# Side chain choices in a minibinder against a methyltransferase

Our target is a methyltransferase, or possibly one domain of it, with this sequence: MSGQETAREFTSQMAVRRGRWRLYVALLGTTERWPEHSFNRALPVPTFTERADALSALGFELLPGAEWTWTEDSETHGDPSSAVLLIAETRVRSRAGVGA

The site is a surface of beta strands and neighbouring loops, where hydrophobic and aromatic side chains lie among charged ones. Facing it is a helical minibinder of 88 residues, which starts as: SERERKKEILREVLIRIFEHYGGVPFEEIDEKLIDEAVEKLMELVEKGDVDFNKVYEIMRELMEKMGVHAFMRAVTKLVQEALLQAMQ

Modelled complex:
């Protein structure tokens, strides 16, 4: 794979909402719609392979050495008794053809 | 203008956030509220003061008015990143 074909990096996030995990790639410098894949379940959490396959189908791949990192948030701001929400994040790049 | 182009990009970012994390159908997005938030966010860009907490407060107010309450920290991080790009 040529390094010249990996110039642009993006953030991908994955979170569960309404019982379904959704994975998307945030396009923050354009007006284009964000690529998204919805998994049909809340459990188990999508595997690394499932996430990679979803990203590949959207035209992206993880950067070399990238890992998924997790953060948590309260469902309701300022209410520590509200449900804890989880979101995963990684760095990705556009796939160039067959990954050359 | 440069300012208007940046506002268009930020507007789209906020709309995408509400579609993807807010669960708000595009037809139900209150674009006036979006435009008000974009103006406040642009003020931060113009001051060069893209502080996480300041972005968080603008987004918290917008999300409250839109009836959305999820993923505030992640949403704020994405918006802050978009603002930092707009400062380029």
């Amino acid at each position: 794979m040529s390094g010249q074909e990996t110039a642009r990096e993006f953030t991908s996030q994955m979170a569960v909402r309404r019982g379904r995990w959704r994975l998307y790639v945030a396009l923050l410098g354009t007006t284009e719609r964000w690529p998204e894949h919805s998994f049909n379940r809340a459990l188990p959490v999508p595997t690394f392979t499932e996430r990679a396959d979803a990203l590949s189908a959207l035209g992206f791949e993880l950067l070399p050495g990238a890992e998924w990192t997790w953060t948590e948030d309260s469902e309701t701001h300022g209410d520590p008794s509200s449900a804890v929400l989880l979101i995963a994040e990684t760095r990705v790049r556009s796939r160039a053809g067959v990954g050359a | 203008s440069e300012r208007e182009r940046k506002k268009e990009i930020l507007r789209e970012v906020l709309i995408r956030i509400f579609e993807h994390y807010g669960g708000v159908p595009f037809e139900e997005i209150d674009e006036k509220l979006i435009d008000e938030a974009v103006e406040k966010l642009m003020e931060l860009v113009e001051k060069g003061d893209v502080d996480f907490n300041k972005v968080y407060e603008i987004m918290r107010e917008l999300m409250e008015k839109m009836g959305v309450h999820a993923f505030m920290r992640a949403v704020t991080k994405l918006v802050q990143e978009a603002l930092l790009q707009a400062m380029q």

Every structure and every change in binding here comes from computation, and none has been measured. Each round makes one substitution in the template, meaning the best design so far, and we keep it only if the variant ranks higher.

Round 1. We begin in the binder's first helix with glutamate 12 to alanine. The glutamate rests against the target's Thr31. This variant is predicted to bind far more tightly and becomes the template. Alanine keeps that contact, while binder Arg16 gains hydrogen bonds to the target backbone at Thr31 and Glu32. Removing the acid may free the arginine, one helical turn away, to reach the loop.

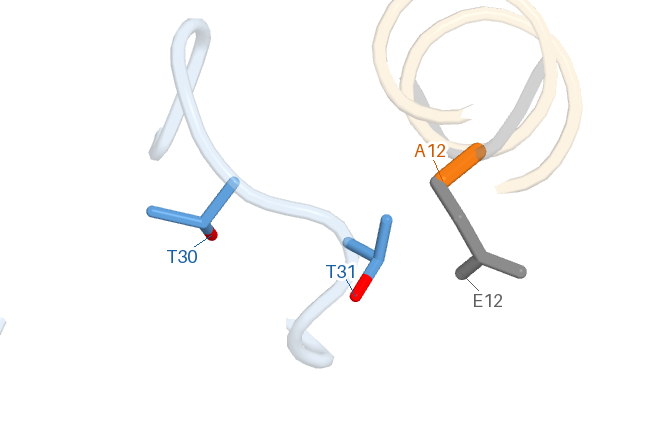
Glutamate 12 (gray) to alanine (orange), with target Thr30 and Thr31 in blue. Only one of the repeated predictions is pictured each time, with dashes for its possible hydrogen bonds; a bond that most other predictions lack is treated as absent in the text.

Round 2. Further along that helix comes histidine 20 to tryptophan. The histidine lies against target Tyr24, Trp34 and Glu36, hydrogen bonding to the last. The result is a predicted loss. Tryptophan keeps those neighbours and reaches target Arg22, but the hydrogen bond disappears, suggesting that a larger ring cannot replace a well-placed polar one.

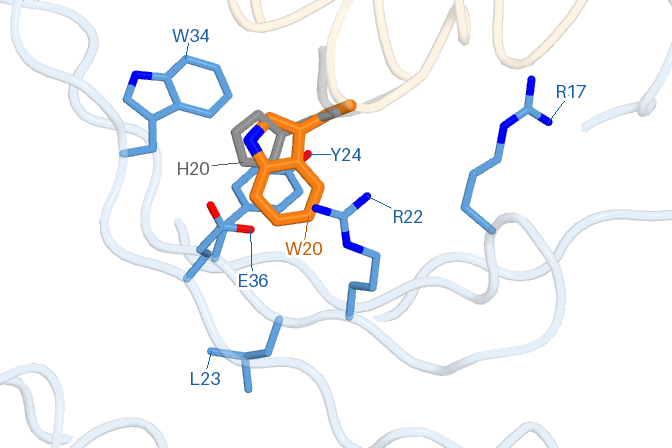
Histidine 20 to tryptophan, among target Arg17, Arg22, Leu23, Tyr24, Trp34 and Glu36.

Round 3. In the fourth helix we have arginine 73 to asparagine, at a residue whose backbone hydrogen bonds to target Asp73. Predicted binding is about the same, so the template stays. The bond survives, as we might expect of an interaction that needs no side chain.

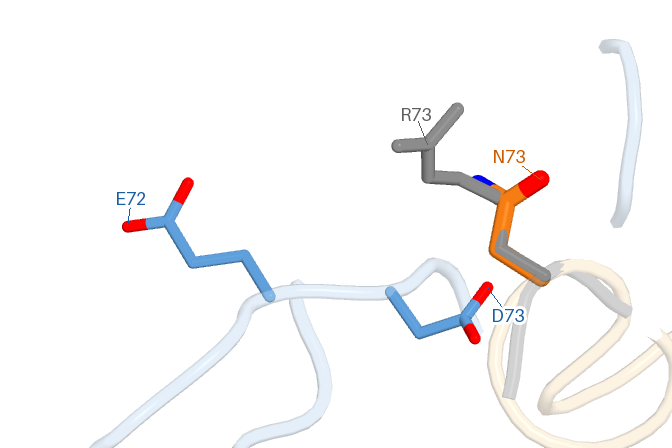
Arginine 73 to asparagine, beside target Glu72 and Asp73.

Round 4. Next is tyrosine 56 to phenylalanine, in the third helix. The tyrosine both touches and hydrogen bonds to target His77. The substitution is predicted to be harmless, though it brings no gain. The ring contact persists without the hydrogen bond, so the hydroxyl probably contributes little.

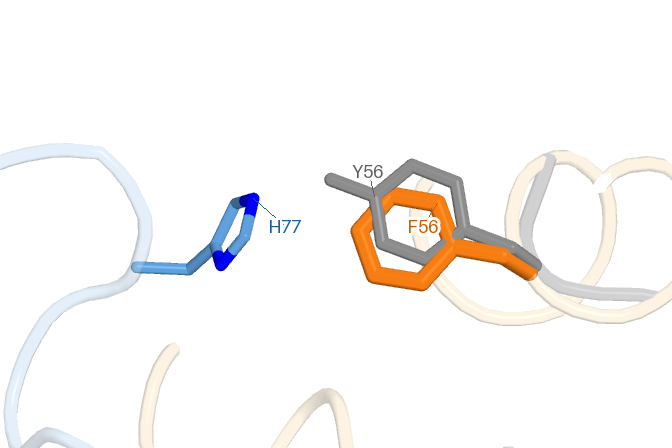
Tyrosine 56 to phenylalanine, with target His77.

Round 5. Now take alanine 70 to leucine, in a binder loop. The alanine sits against target Glu75, and their backbones share a hydrogen bond. The variant underperforms in silico. Leucine loses both interactions and only grazes target Leu85, while binder His69 loses its backbone bond to target His77. The extra bulk seems to disturb the close pairing of the two chains.

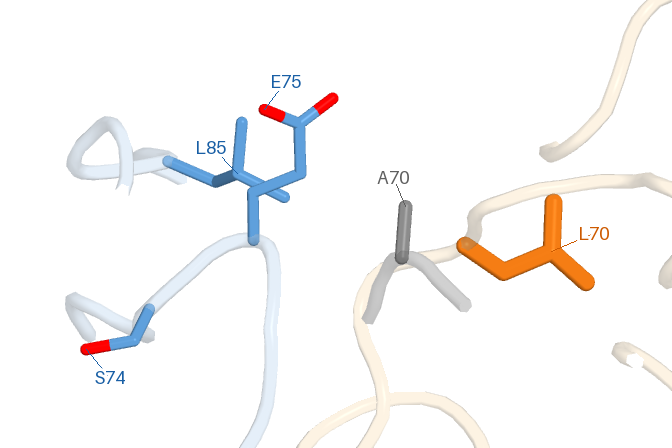
Alanine 70 to leucine, near target Ser74, Glu75 and Leu85.

Round 6. The loop after the first helix receives glycine 23 to tryptophan. The glycine's backbone hydrogen bonds to target Arg18. Predicted binding hardly moves. That bond goes and tryptophan finds no lasting partner, but contacts shift elsewhere, with binder Tyr21 leaving target Tyr24 and settling against Gln13 and Ile87. The gains and losses may cancel.

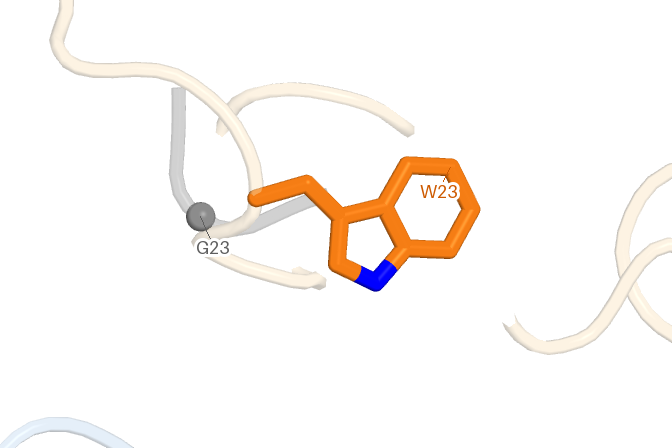
Glycine 23 to tryptophan, with the old binder laid onto the new pose and no target residue near enough to draw.

Round 7. Back in the fourth helix, consider alanine 82 to methionine, where the alanine touches target Leu28. This is a poorer predicted binder. Methionine touches the same leucine, so the contacts leave the result unexplained.

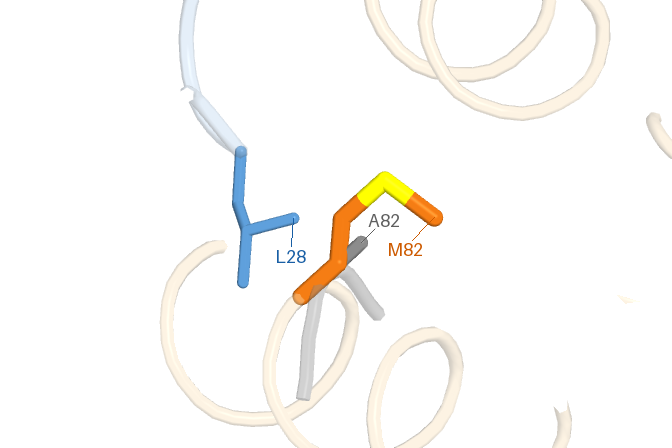
Alanine 82 to methionine, next to target Leu28.

Round 8. The first helix also meets target Leu28, through the residue changed here: valine 13 to arginine. The predicted loss is large. No reliable bound arrangement emerges, so we cannot describe new contacts. A long, charged side chain plausibly fits badly where a compact hydrophobic one met the leucine.

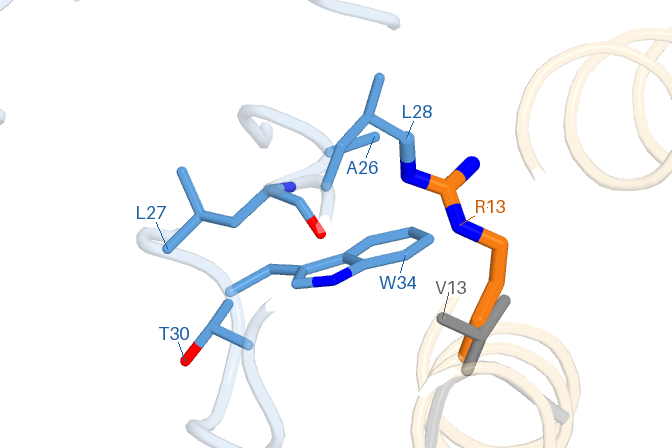
Valine 13 to arginine, with target Ala26, Leu27, Leu28, Thr30 and Trp34.

Round 9. We turn to phenylalanine 71 to isoleucine, in the loop before the fourth helix. The phenylalanine contacts target Ala15, Leu85 and Ile87 and shares a backbone hydrogen bond with Ser74. The variant outperforms the template in silico and replaces it. Isoleucine gives up Ala15 and Ser74 but nestles against two target strands, at Thr71 to Asp73 and Leu85 to Ile87. Its branched shape probably suits that surface better than a flat ring.

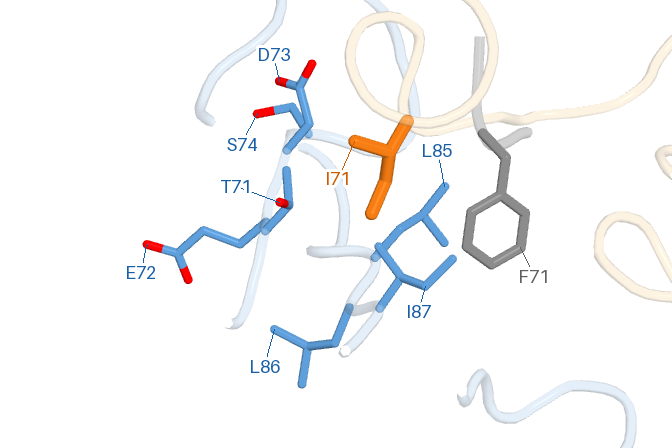
Phenylalanine 71 to isoleucine, with target Thr71, Glu72, Asp73, Ser74, Leu85, Leu86 and Ile87.

Round 10. What about histidine 20 to glycine? The histidine still engages target Tyr24, Trp34 and Glu36, and its backbone now bonds to Arg22. The variant is predicted to bind more weakly. Only the backbone bond remains, which suggests that the ring's aromatic contacts and its hydrogen bond to Glu36 were doing useful work.

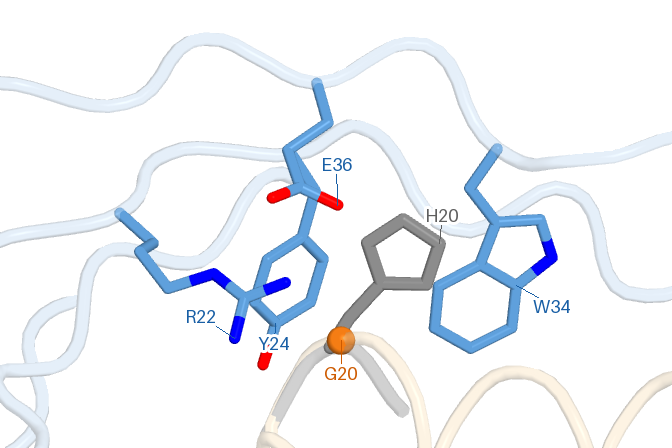
Histidine 20 to glycine, facing target Arg22, Tyr24, Trp34 and Glu36.

Round 11. Next door is tyrosine 21 to alanine. The tyrosine leans on target Ala15 and Ile87 and hydrogen bonds to Arg17 through both backbone and side chain. The prediction is essentially unchanged. Alanine retains just the backbone bond, but binder Gly22 now bonds to Arg17 and binder Ala74 meets Ile87, perhaps making up the difference.

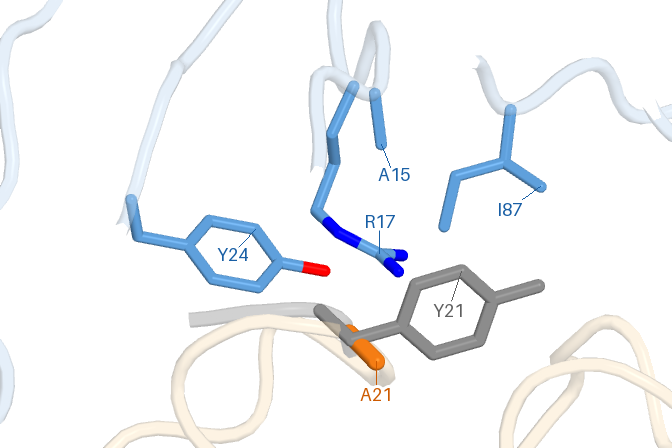
Tyrosine 21 to alanine, with target Ala15, Arg17, Tyr24 and Ile87.

Round 12. Earlier in the first helix we have isoleucine 9 to threonine, where the isoleucine lies over target Gly29. The two designs perform alike in silico. Threonine touches both Gly29 and Thr30 of the target, so a smaller, more polar branched residue appears adequate here.

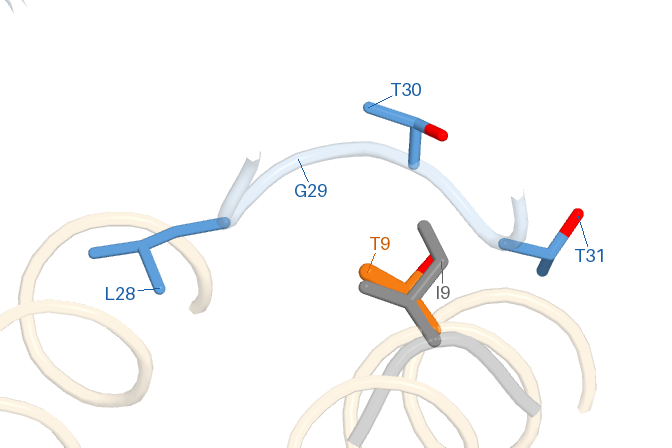
Isoleucine 9 to threonine, alongside target Leu28, Gly29, Thr30 and Thr31.

Round 13. Now comes isoleucine 71 to lysine, at the loop residue spanning the target strands around Glu72 and Leu86. This is predicted to be very harmful. Lysine still reaches target Asp73, Leu85 and Ile87 but loses Thr71, Glu72 and Leu86. The likely costs are a looser fit and a charge beside hydrophobic side chains.

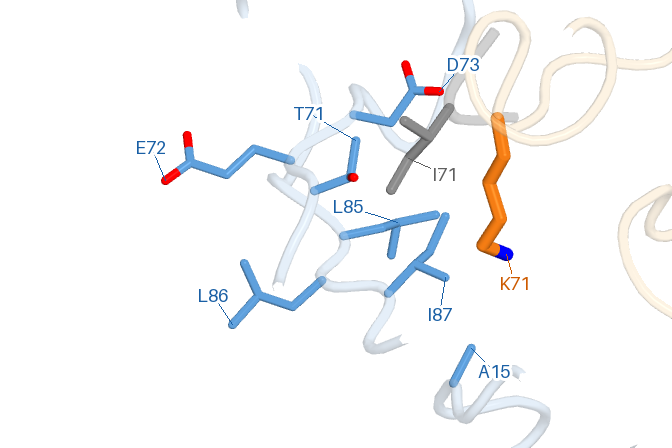
Isoleucine 71 to lysine, with target Ala15, Thr71, Glu72, Asp73, Leu85, Leu86 and Ile87.

Round 14. The substitution here is arginine 73 to glutamine. In the current template, the arginine only brushes target Thr71 and Glu72. We get a predicted gain, and a new template. Glutamine has no stable target contact, but along the same helix, binder Ala74 meets target Ile87 and binder Glu81 forms a salt bridge with target Arg91. The benefit may come from how the helix settles. Losing the charge is unlikely to be the whole story, since asparagine made no difference on an earlier template.

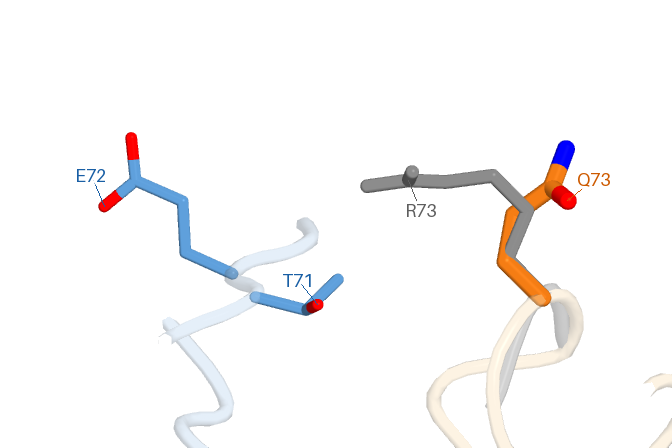
Arginine 73 to glutamine, near target Thr71 and Glu72.

Round 15. We return to the first helix for arginine 16 to valine. The arginine hydrogen bonds to the target backbone at Thr31 and Glu32 and lies along Arg33 and Trp34. The variant is a far poorer predicted binder. Valine keeps only the Trp34 contact. Its short side chain cannot donate hydrogen bonds, so the helix presumably loses an anchor on this loop.

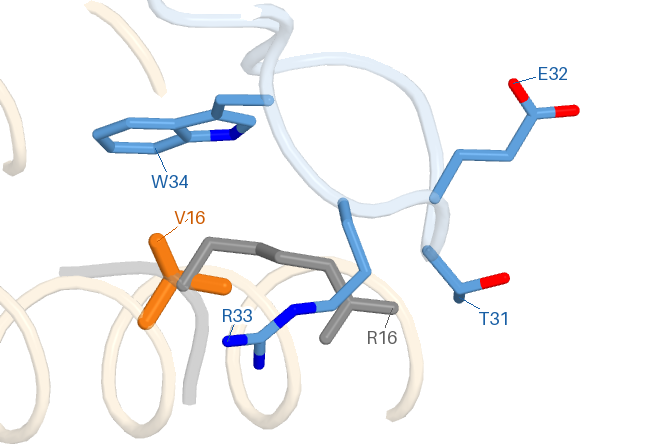
Arginine 16 to valine, with target Thr31, Glu32, Arg33 and Trp34.

Round 16. One turn along is histidine 20 to lysine. The histidine sits among target Tyr24, Trp34 and Glu36, with hydrogen bonds to Glu36, Arg22 and the Trp34 backbone. Binding is predicted to be much weaker. Lysine touches both aromatic residues and forms a salt bridge with Glu36, yet the bonds to Arg22 and Trp34 vanish. As with tryptophan and glycine, the missing ingredient seems to be histidine's particular shape and bonding geometry.

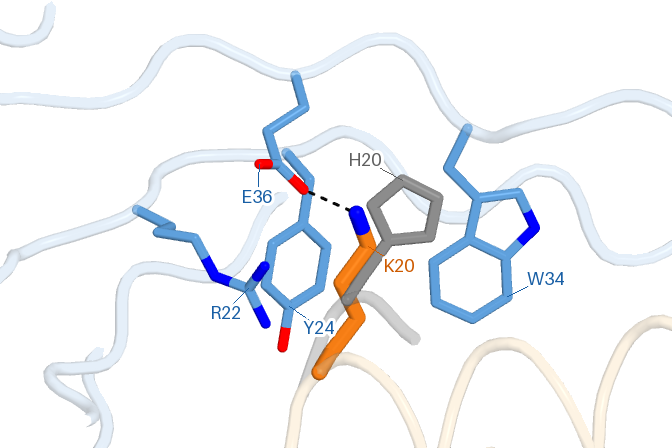
Histidine 20 to lysine, among target Arg22, Tyr24, Trp34 and Glu36.

Round 17. Consider valine 13 to serine, where the valine presses against target Leu28. The variant underperforms by a wide margin in silico. Serine makes only glancing contact with target Leu28, Gly29, Thr30 and Trp34. Taken with the arginine result, this suggests a need for hydrophobic contact that neither polar residue supplies.

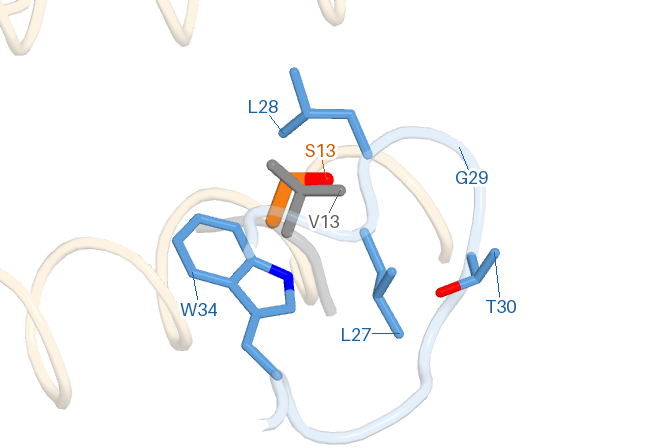
Valine 13 to serine, with target Leu27, Leu28, Gly29, Thr30 and Trp34.

Round 18. Isoleucine 71 to lysine comes up again, now with Gln73 in the binder and the isoleucine spanning the same two target strands. Once more the predicted loss is large. Lysine holds on to only target Asp73 and Ile87, supporting the idea that this surface prefers a hydrophobic partner.

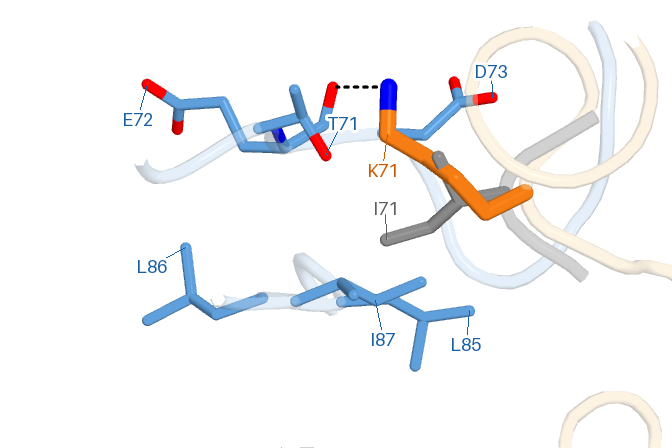
Isoleucine 71 to lysine, beside target Thr71, Glu72, Asp73, Leu85, Leu86 and Ile87.

The best design overall is the template from round 14, carrying glutamate 12 to alanine, phenylalanine 71 to isoleucine and arginine 73 to glutamine. It is predicted to bind far more tightly than the start, and its interface is modelled with confidence. Its sequence is: SERERKKEILRAVLIRIFEHYGGVPFEEIDEKLIDEAVEKLMELVEKGDVDFNKVYEIMRELMEKMGVHAIMQAVTKLVQEALLQAMQ

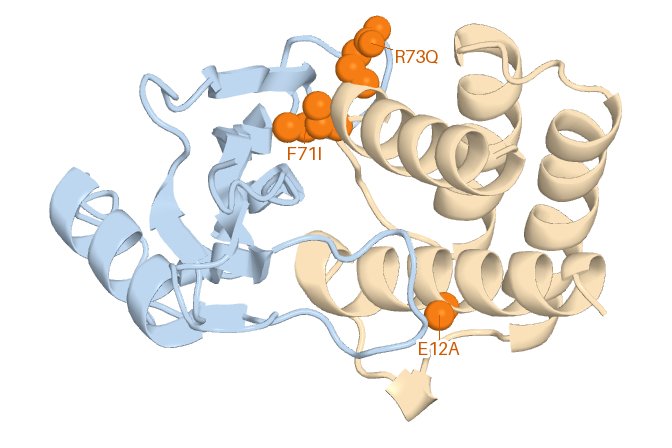
The final complex, with the target pale blue, the binder pale orange and the side chains that differ from the start as orange spheres.

So what does this target want? On the binder's first helix, the predictions favor a compact hydrophobic valine at 13 against target Leu28, an arginine at 16 to reach the target backbone at Thr31 and Glu32, and a histidine at 20 among target Tyr24, Trp34 and Glu36. Beside them, alanine is preferred to glutamate at 12. Across the target's strands, they favor a branched hydrophobic isoleucine at binder position 71, with glutamine at 73 apparently helping indirectly.

Binder positions 9, 21, 23 and 56 each tolerate the one substitution tried, so a visible contact need not be an essential one. The predictions argue against polar or charged residues at 13, a short hydrophobic one at 16, replacing the histidine at 20, lysine at 71, and added bulk in place of the alanines at 70 and 82.